Biochemist: How does a small protein grip a surface where exposed hydrophobic side chains lie among acidic ones that prefer to stay in water? That is the problem at this site on a HipA N-terminal subdomain 1 domain-containing protein from Gammaproteobacteria.

The target is: MSNISRQGRVFANGKLAGLLTEYKEKTGAQKYTFEYDGDYIIQGGMPIGYHFPLTNEPYLYDVLHPFFTNLVSEGWVRVFQASKARLDKRDDFGLLLANGGDLIGAISVQPENKDMQQ

The starting minibinder is: SPPRNPKDRIAAQVAEIFMALRERLGRDPTAEEVVDEYFRQSPRASPRFRRSLLRLVESLSPEELVAIYRRLQ

The predicted pose of the binder on its target:
Amino acid sequence: MSNISRQGRVFANGKLAGLLTEYKEKTGAQKYTFEYDGDYIIQGGMPIGYHFPLTNEPYLYDVLHPFFTNLVSEGWVRVFQASKARLDKRDDFGLLLANGGDLIGAISVQPENKDMQQ
Amino acid sequence: SPPRNPKDRIAAQVAEIFMALRERLGRDPTAEEVVDEYFRQSPRASPRFRRSLLRLVESLSPEELVAIYRRLQ
Repeated sequence: MSNISRQGRVFANGKLAGLLTEYKEKTGAQKYTFEYDGDYIIQGGMPIGYHFPLTNEPYLYDVLHPFFTNLVSEGWVRVFQASKARLDKRDDFGLLLANGGDLIGAISVQPENKDMQQ
Repeated sequence: SPPRNPKDRIAAQVAEIFMALRERLGRDPTAEEVVDEYFRQSPRASPRFRRSLLRLVESLSPEELVAIYRRLQ
């Protein structure tokens, strides 16, 4: 069984749209799922992005999807954010969780359990 | 043909399941019975969807479910 490593709540225009989950497999490989929130689907919320139509089926990926990685800063800002959060600068998901509440645009990401970010 | 948006498609599936179970059981199925059958028919649906689906089914009377079903025929 894969173990949940980290999770983020994904908001679209201030509404909880879904849950983004990182799993760590025994091999050390990581898997990612995105699942729309059930109430978001029932109420007919707008898809979070072009490639994420509404569905009650999980999206599953071997890597963090570019939709999410593109929300993370680049260059010296990325390096600064990684240093401040004590994260590897290559850790897209960690940086997303640490800085996803301050994004410009419709999408934000908050850690599901803030204690996991200490 | 089934509705295209997910909200209306889910309501259509629920109404179809309700009517099929009602006929089979000879009584109105419970919301739990409808939801159990939904997941049997939709094995890839996230388990996290169950609570939201149950609330939707509980919010609909048998008369409303029959009406939804008839509109789709």

Structural biologist: All structures here are modelled, and all binding effects are predicted from them rather than measured. Initially, binder Phe49 lies against target Gly38, Ile41, Ile42 and Asn56. Binder Arg44, Arg48 and Arg55 pair with target Glu57, Glu35 and Asp39, respectively. Each binder mutant is built on and compared with the best design so far, the reference.

Biochemist: What does R44L/S52D do?

Structural biologist: It gives a large predicted loss, with no reliable placement. Leucine cannot keep the salt bridge to target Glu57, and aspartate may repel target Asp39, to which binder Ser52 hydrogen-bonds.

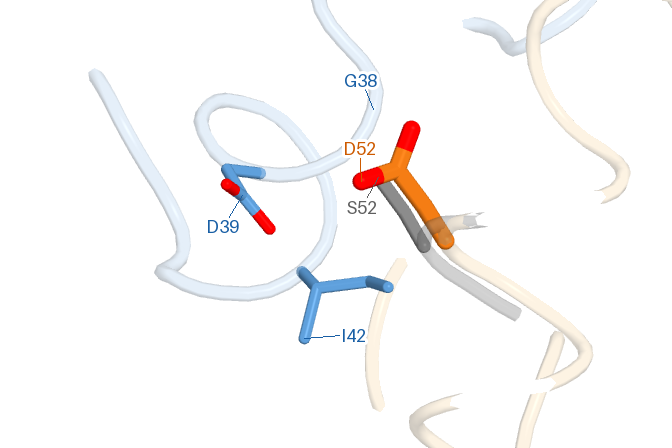
S52D near target Gly38, Asp39 and Ile42, with the old side chain gray, the new one orange and target residues blue. Throughout, dashed lines are the polar contacts of just the one model drawn; the text counts only contacts that most of the models share.

Biochemist: And P2Y/K7R/S46A?

Structural biologist: Predicted affinity increases, and this becomes the reference. Binder Ala46 gives up serine's hydrogen bond to target Glu35 but keeps the backbone hydrogen bond to Asn56 and contact with Pro58. Binder Arg7 meets target Ile42 as lysine does, and position 2 makes no lasting contact. These contacts don't explain the gain.

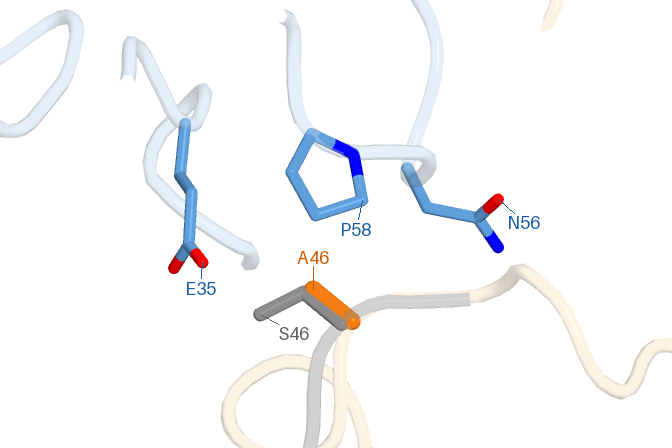
S46A beside target Glu35, Asn56 and Pro58.

Biochemist: What about R7G/R44K/A45H?

Structural biologist: It is predicted to bind far more weakly, and its position is uncertain. Glycine removes the side chain touching target Ile42 and may loosen the first helix. Lysine keeps the charge facing target Glu57, but histidine might crowd that loop.

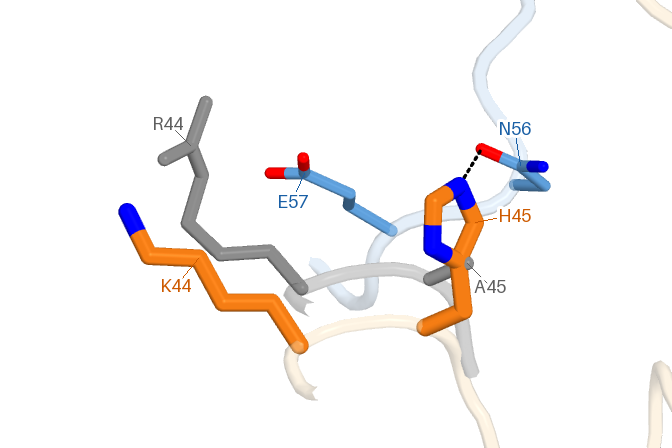
R44K/A45H beside target Asn56 and Glu57.

Biochemist: Y38F/A45K?

Structural biologist: A large predicted loss, without a dependable pose. Phenylalanine lacks the hydroxyl for binder Tyr38's hydrogen bond to target Asn56, while lysine replaces an alanine that only grazes target Asn56 and Glu57.

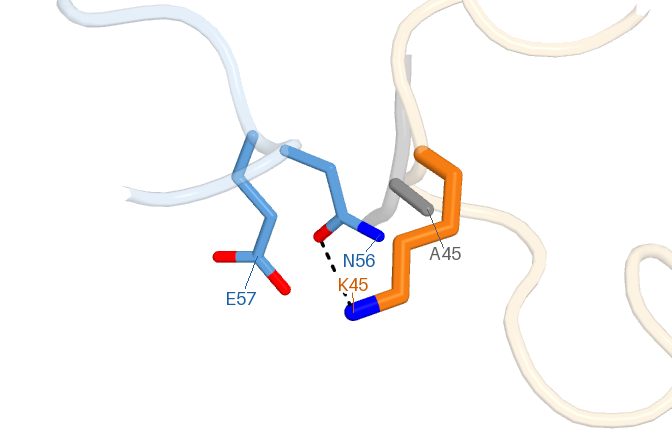
A45K near target Asn56 and Glu57.

Biochemist: How does N5R/R7F fare?

Structural biologist: Predicted affinity decreases. Binder Arg7 rests on target Ile42, whereas phenylalanine only brushes Ile41 and Ile42. Binder position 5 has no stable contact either way, so poorer packing is a plausible cause.

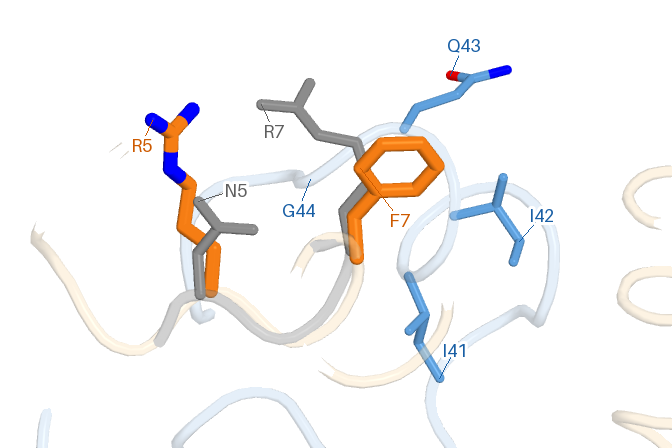
N5R/R7F with target Ile41, Ile42, Gln43 and Gly44.

Biochemist: And A46H/F49L?

Structural biologist: It is predicted to impair binding severely, and no clear pose emerges. Leucine may cover the target's isoleucines less well than the ring does, and histidine may be too bulky beside target Pro58.

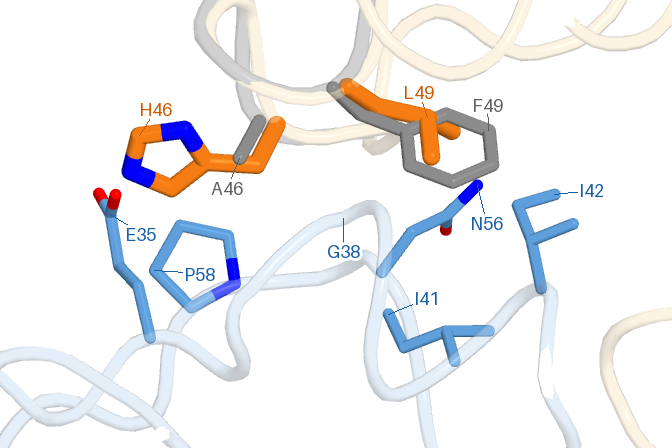
A46H/F49L overlaid on the reference pose, near target Ile41, Ile42, Asn56 and Pro58.

Biochemist: What happens with Y38S/A46G/F49D?

Structural biologist: Predicted affinity falls steeply, leaving the placement unresolved. Aspartate would put a charge against the target's isoleucines, serine probably cannot reach target Asn56, and glycine may slacken the binder's loop.

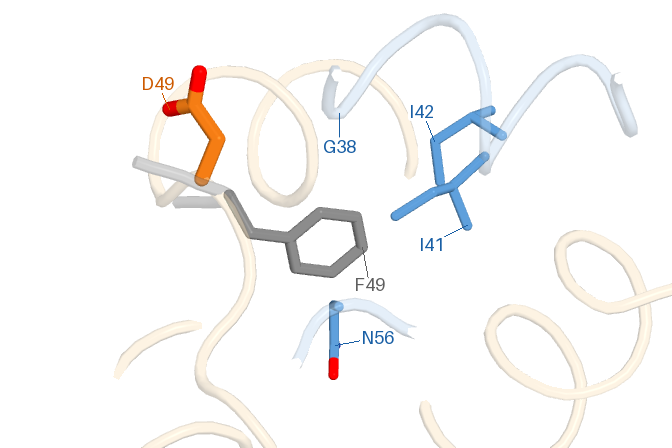
F49D overlaid on the reference pose, by target Gly38, Ile41, Ile42 and Asn56.

Biochemist: A45Y/L56T?

Structural biologist: The predicted loss is large, with no trustworthy complex. Tyrosine adds bulk beside the target's loop, and threonine offers target Ile42 less hydrocarbon than binder Leu56 does. Either could matter.

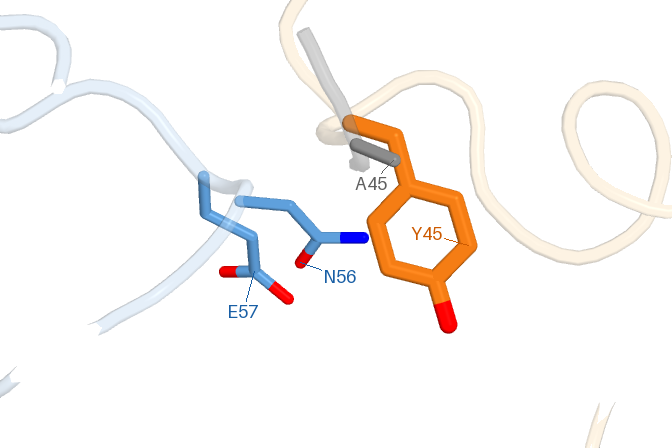
A45Y next to target Asn56 and Glu57.

Biochemist: What of P6I/I10F?

Structural biologist: Predicted binding is about the same, so the reference stays. Binder position 6 trades target Leu54 for Ile41 and Gly44. Binder Phe10 leans on target Ile41 and Ile42, where isoleucine only skims Ile41. Binder Ser52 gains packing against target Asp39, but binder Leu56 leaves target Ile42, so the changes may cancel.

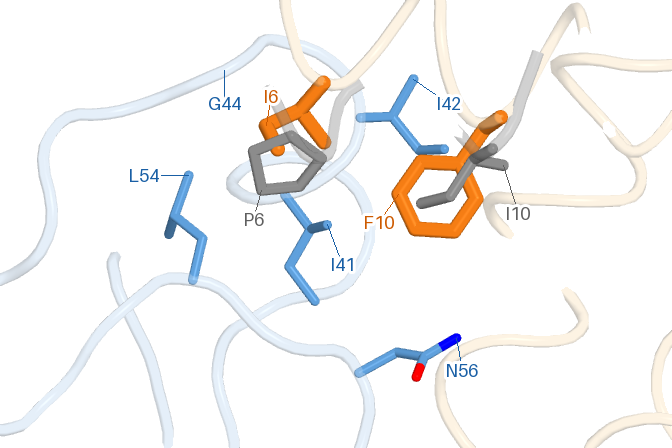
P6I/I10F among target Ile41, Ile42, Gly44 and Leu54.

Biochemist: And A45F/A46F?

Structural biologist: This mutant is predicted to bind much more weakly and cannot be placed reliably. Two rings replacing methyl groups may keep the binder's backbone from reaching target Asn56.

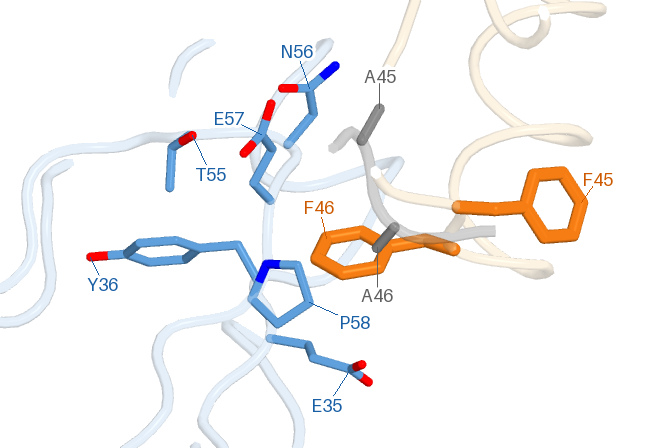
A45F/A46F near target Glu35, Asn56, Glu57 and Pro58.

Biochemist: How about A45Q/R48Y/F49P?

Structural biologist: A large predicted loss again, with uncertain geometry. Tyrosine cannot form the salt bridge to target Glu35, glutamine enlarges a small loop residue, and proline removes the central ring and may distort the binder's third helix.

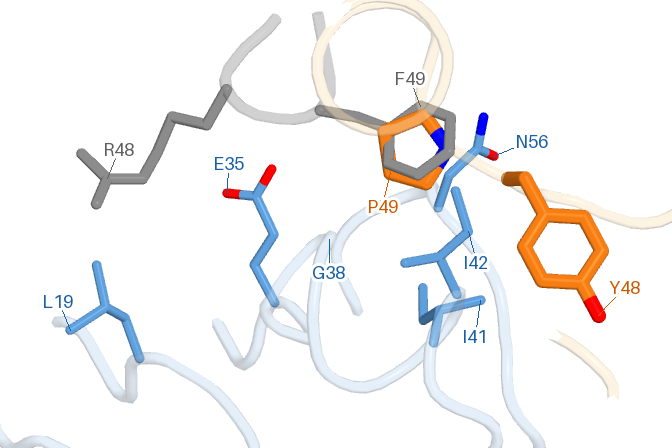
R48Y/F49P with target Leu19, Glu35, Ile41 and Ile42.

Biochemist: R7Y/R44S?

Structural biologist: Predicted affinity decreases sharply. Binder Tyr7 still meets target Ile42, and binder Ser44 still touches target Glu57, but the salt bridge is gone. That points to the charge pair, although the edits aren't separated.

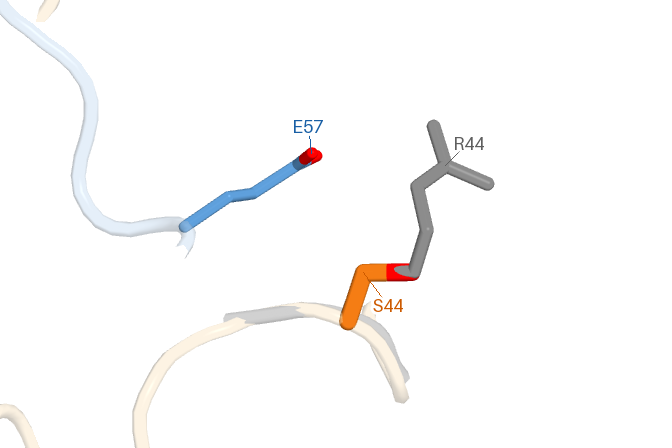
R44S beside target Glu57.

Biochemist: And R7L/R44E?

Structural biologist: It is predicted to impair binding greatly, and the pose is unsettled. Leucine shortens the side chain facing target Ile42, while glutamate would probably repel target Glu57.

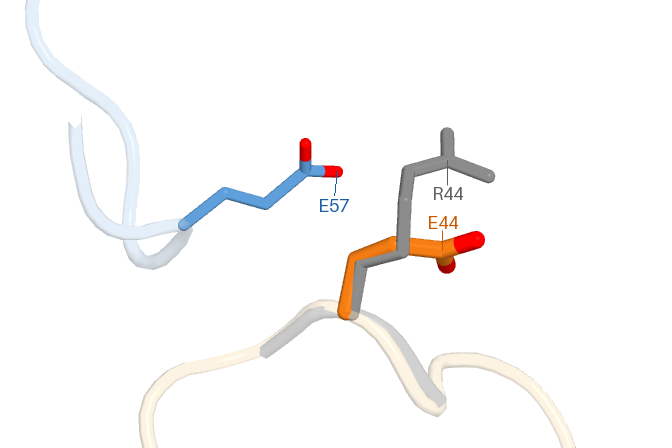
R44E beside target Glu57.

Biochemist: What does Y38F/A45G give?

Structural biologist: A large predicted loss. Binder Phe38 only grazes target Asn56, without tyrosine's hydrogen bond. Binder Gly45 lightly touches the target's loop, and binder Ser52 adds packing against target Asp39. Both mutants containing Y38F fare badly, which implicates the hydroxyl, but both also replace binder Ala45.

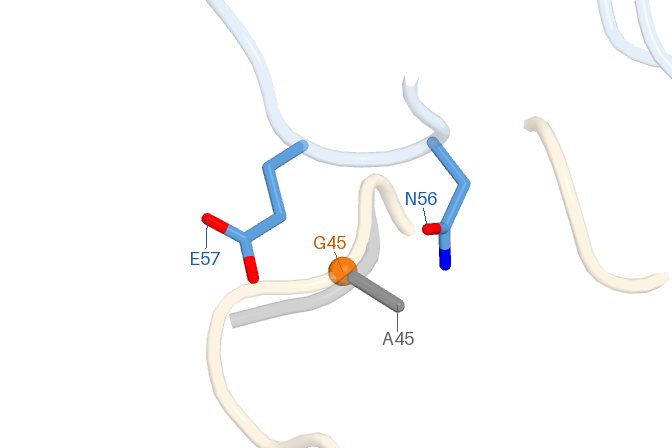
A45G near target Asn56 and Glu57.

Biochemist: R48A/F49I/L56S?

Structural biologist: Much weaker binding is predicted, with no convincing placement. Alanine removes the charge paired with target Glu35, and the other edits shrink two side chains that cover target Ile42.

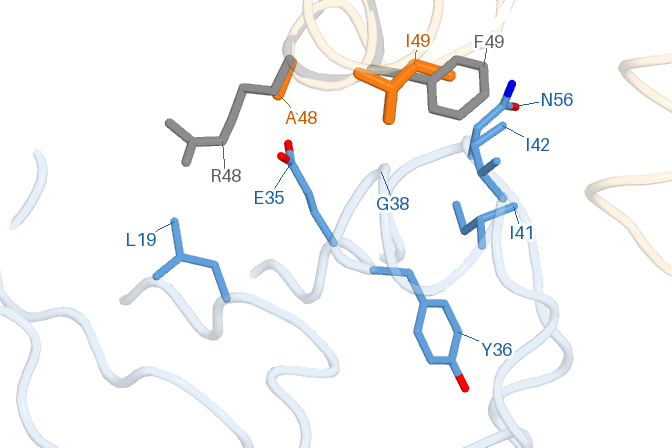
R48A/F49I overlaid on the reference pose, near target Glu35, Ile41 and Ile42.

Biochemist: How does A46V/L56M compare?

Structural biologist: Predicted affinity is essentially unchanged, and neither edit is kept. Valine retains the backbone bond to target Asn56 and contact with Pro58, adding packing against Glu35, Asn56 and Glu57. Methionine still covers target Ile42, and binder Ser52 now nestles against target Asp39. Extra contacts need not bring a predicted gain.

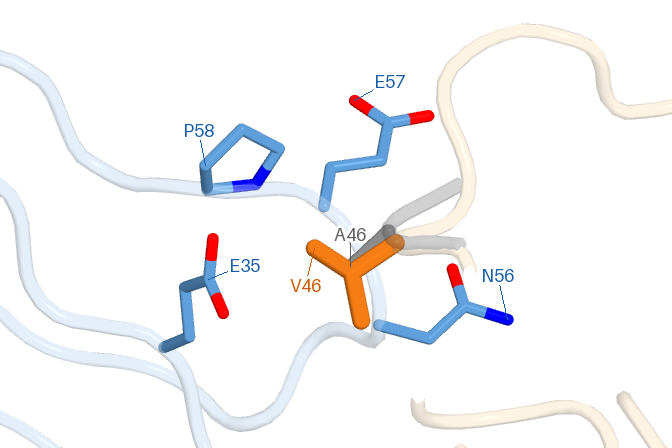
A46V among target Glu35, Asn56, Glu57 and Pro58.

Biochemist: And A46P/L56D?

Structural biologist: Predicted affinity drops greatly, and the pose is in doubt. Proline has no amide hydrogen, which could break the backbone bond to target Asn56. Aspartate would be costly to bury against target Ile42.

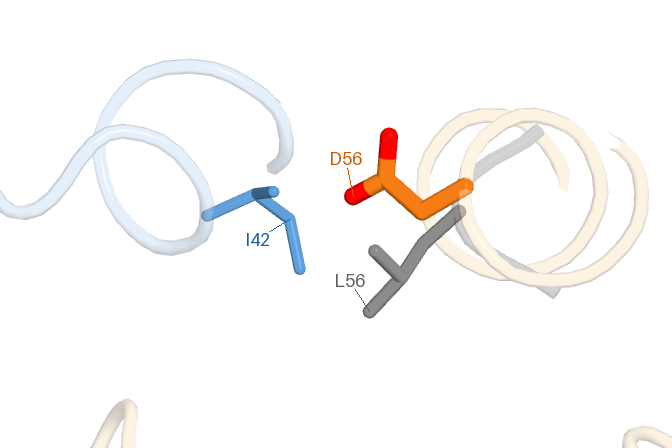
L56D overlaid on the reference pose, beside target Ile42.

Biochemist: What about P6L/E16M?

Structural biologist: It is predicted to bind more tightly and becomes the reference. Where proline touches target Leu54, binder Leu6 reaches target Ile41, Leu54 and Thr55. That broader hydrophobic cover probably helps. Binder position 16 makes no persistent contact before or after, though an indirect effect is possible.

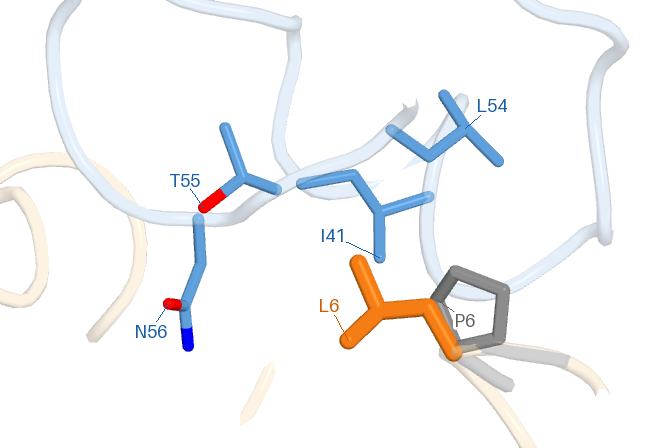
P6L among target Ile41, Leu54, Thr55 and Asn56.

Biochemist: And P3D/N5R?

Structural biologist: It is predicted to improve binding, so both edits are kept. Unlike proline, which has no steady partner, binder Asp3 makes a backbone-to-backbone hydrogen bond with target Gly44 and rests against Met46. Binder position 5 stays unengaged, so the gain may come from a freer backbone at position 3.

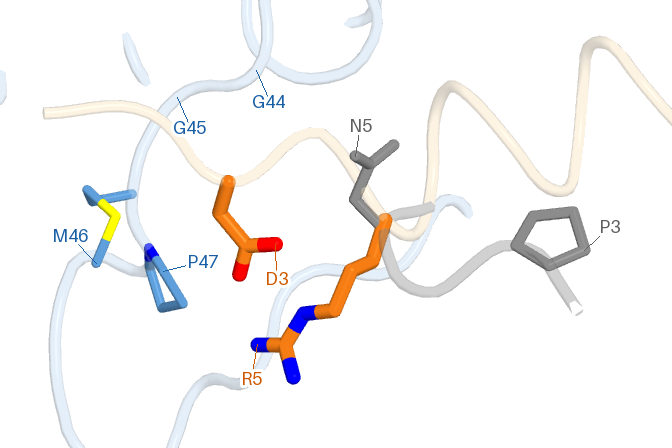
P3D/N5R near target Gly44, Gly45, Met46 and Pro47, with the old binder overlaid on the new pose.

Biochemist: Which design comes out best overall?

Structural biologist: That latest reference, P2Y/P3D/N5R/P6L/K7R/E16M/S46A, which shows a large predicted gain over the start. In its confidently modelled interface, binder Arg7 also hydrogen-bonds to the backbone of target Ile42, and binder Arg48 lies against target Leu19 instead of pairing with Glu35.

Its sequence is: SYDRRLRDRIAAQVAMIFMALRERLGRDPTAEEVVDEYFRQSPRAAPRFRRSLLRLVESLSPEELVAIYRRLQ

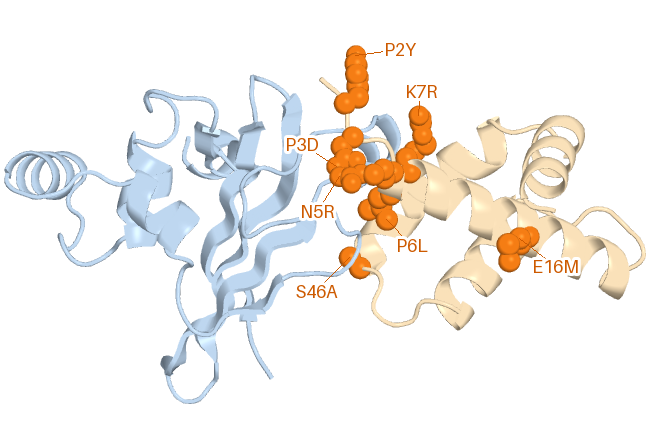
The final complex, with the target pale blue, the binder pale orange and side chains that differ from the start as orange spheres.

Biochemist: So what does this target want from a binder?

Structural biologist: The predictions favor hydrophobic cover for target Ile41, Ile42 and Leu54, supplied by binder Phe49, Leu6 and leucine or methionine at 56, with Arg7 alongside. They favor polar partners around that patch: binder Arg44 for target Glu57, binder Tyr38 for target Asn56, and binder Ser52 and Arg55 for target Asp39. Backbone hydrogen bonds from binder positions 3 and 46 complete the interface, with alanine at 45 and alanine or valine at 46.

They disfavor acids at binder positions 44, 49, 52 and 56, rings at 45 or 46, and replacing Tyr38, Arg44 or Phe49. Every mutant combines edits, so each single-position preference remains an inference.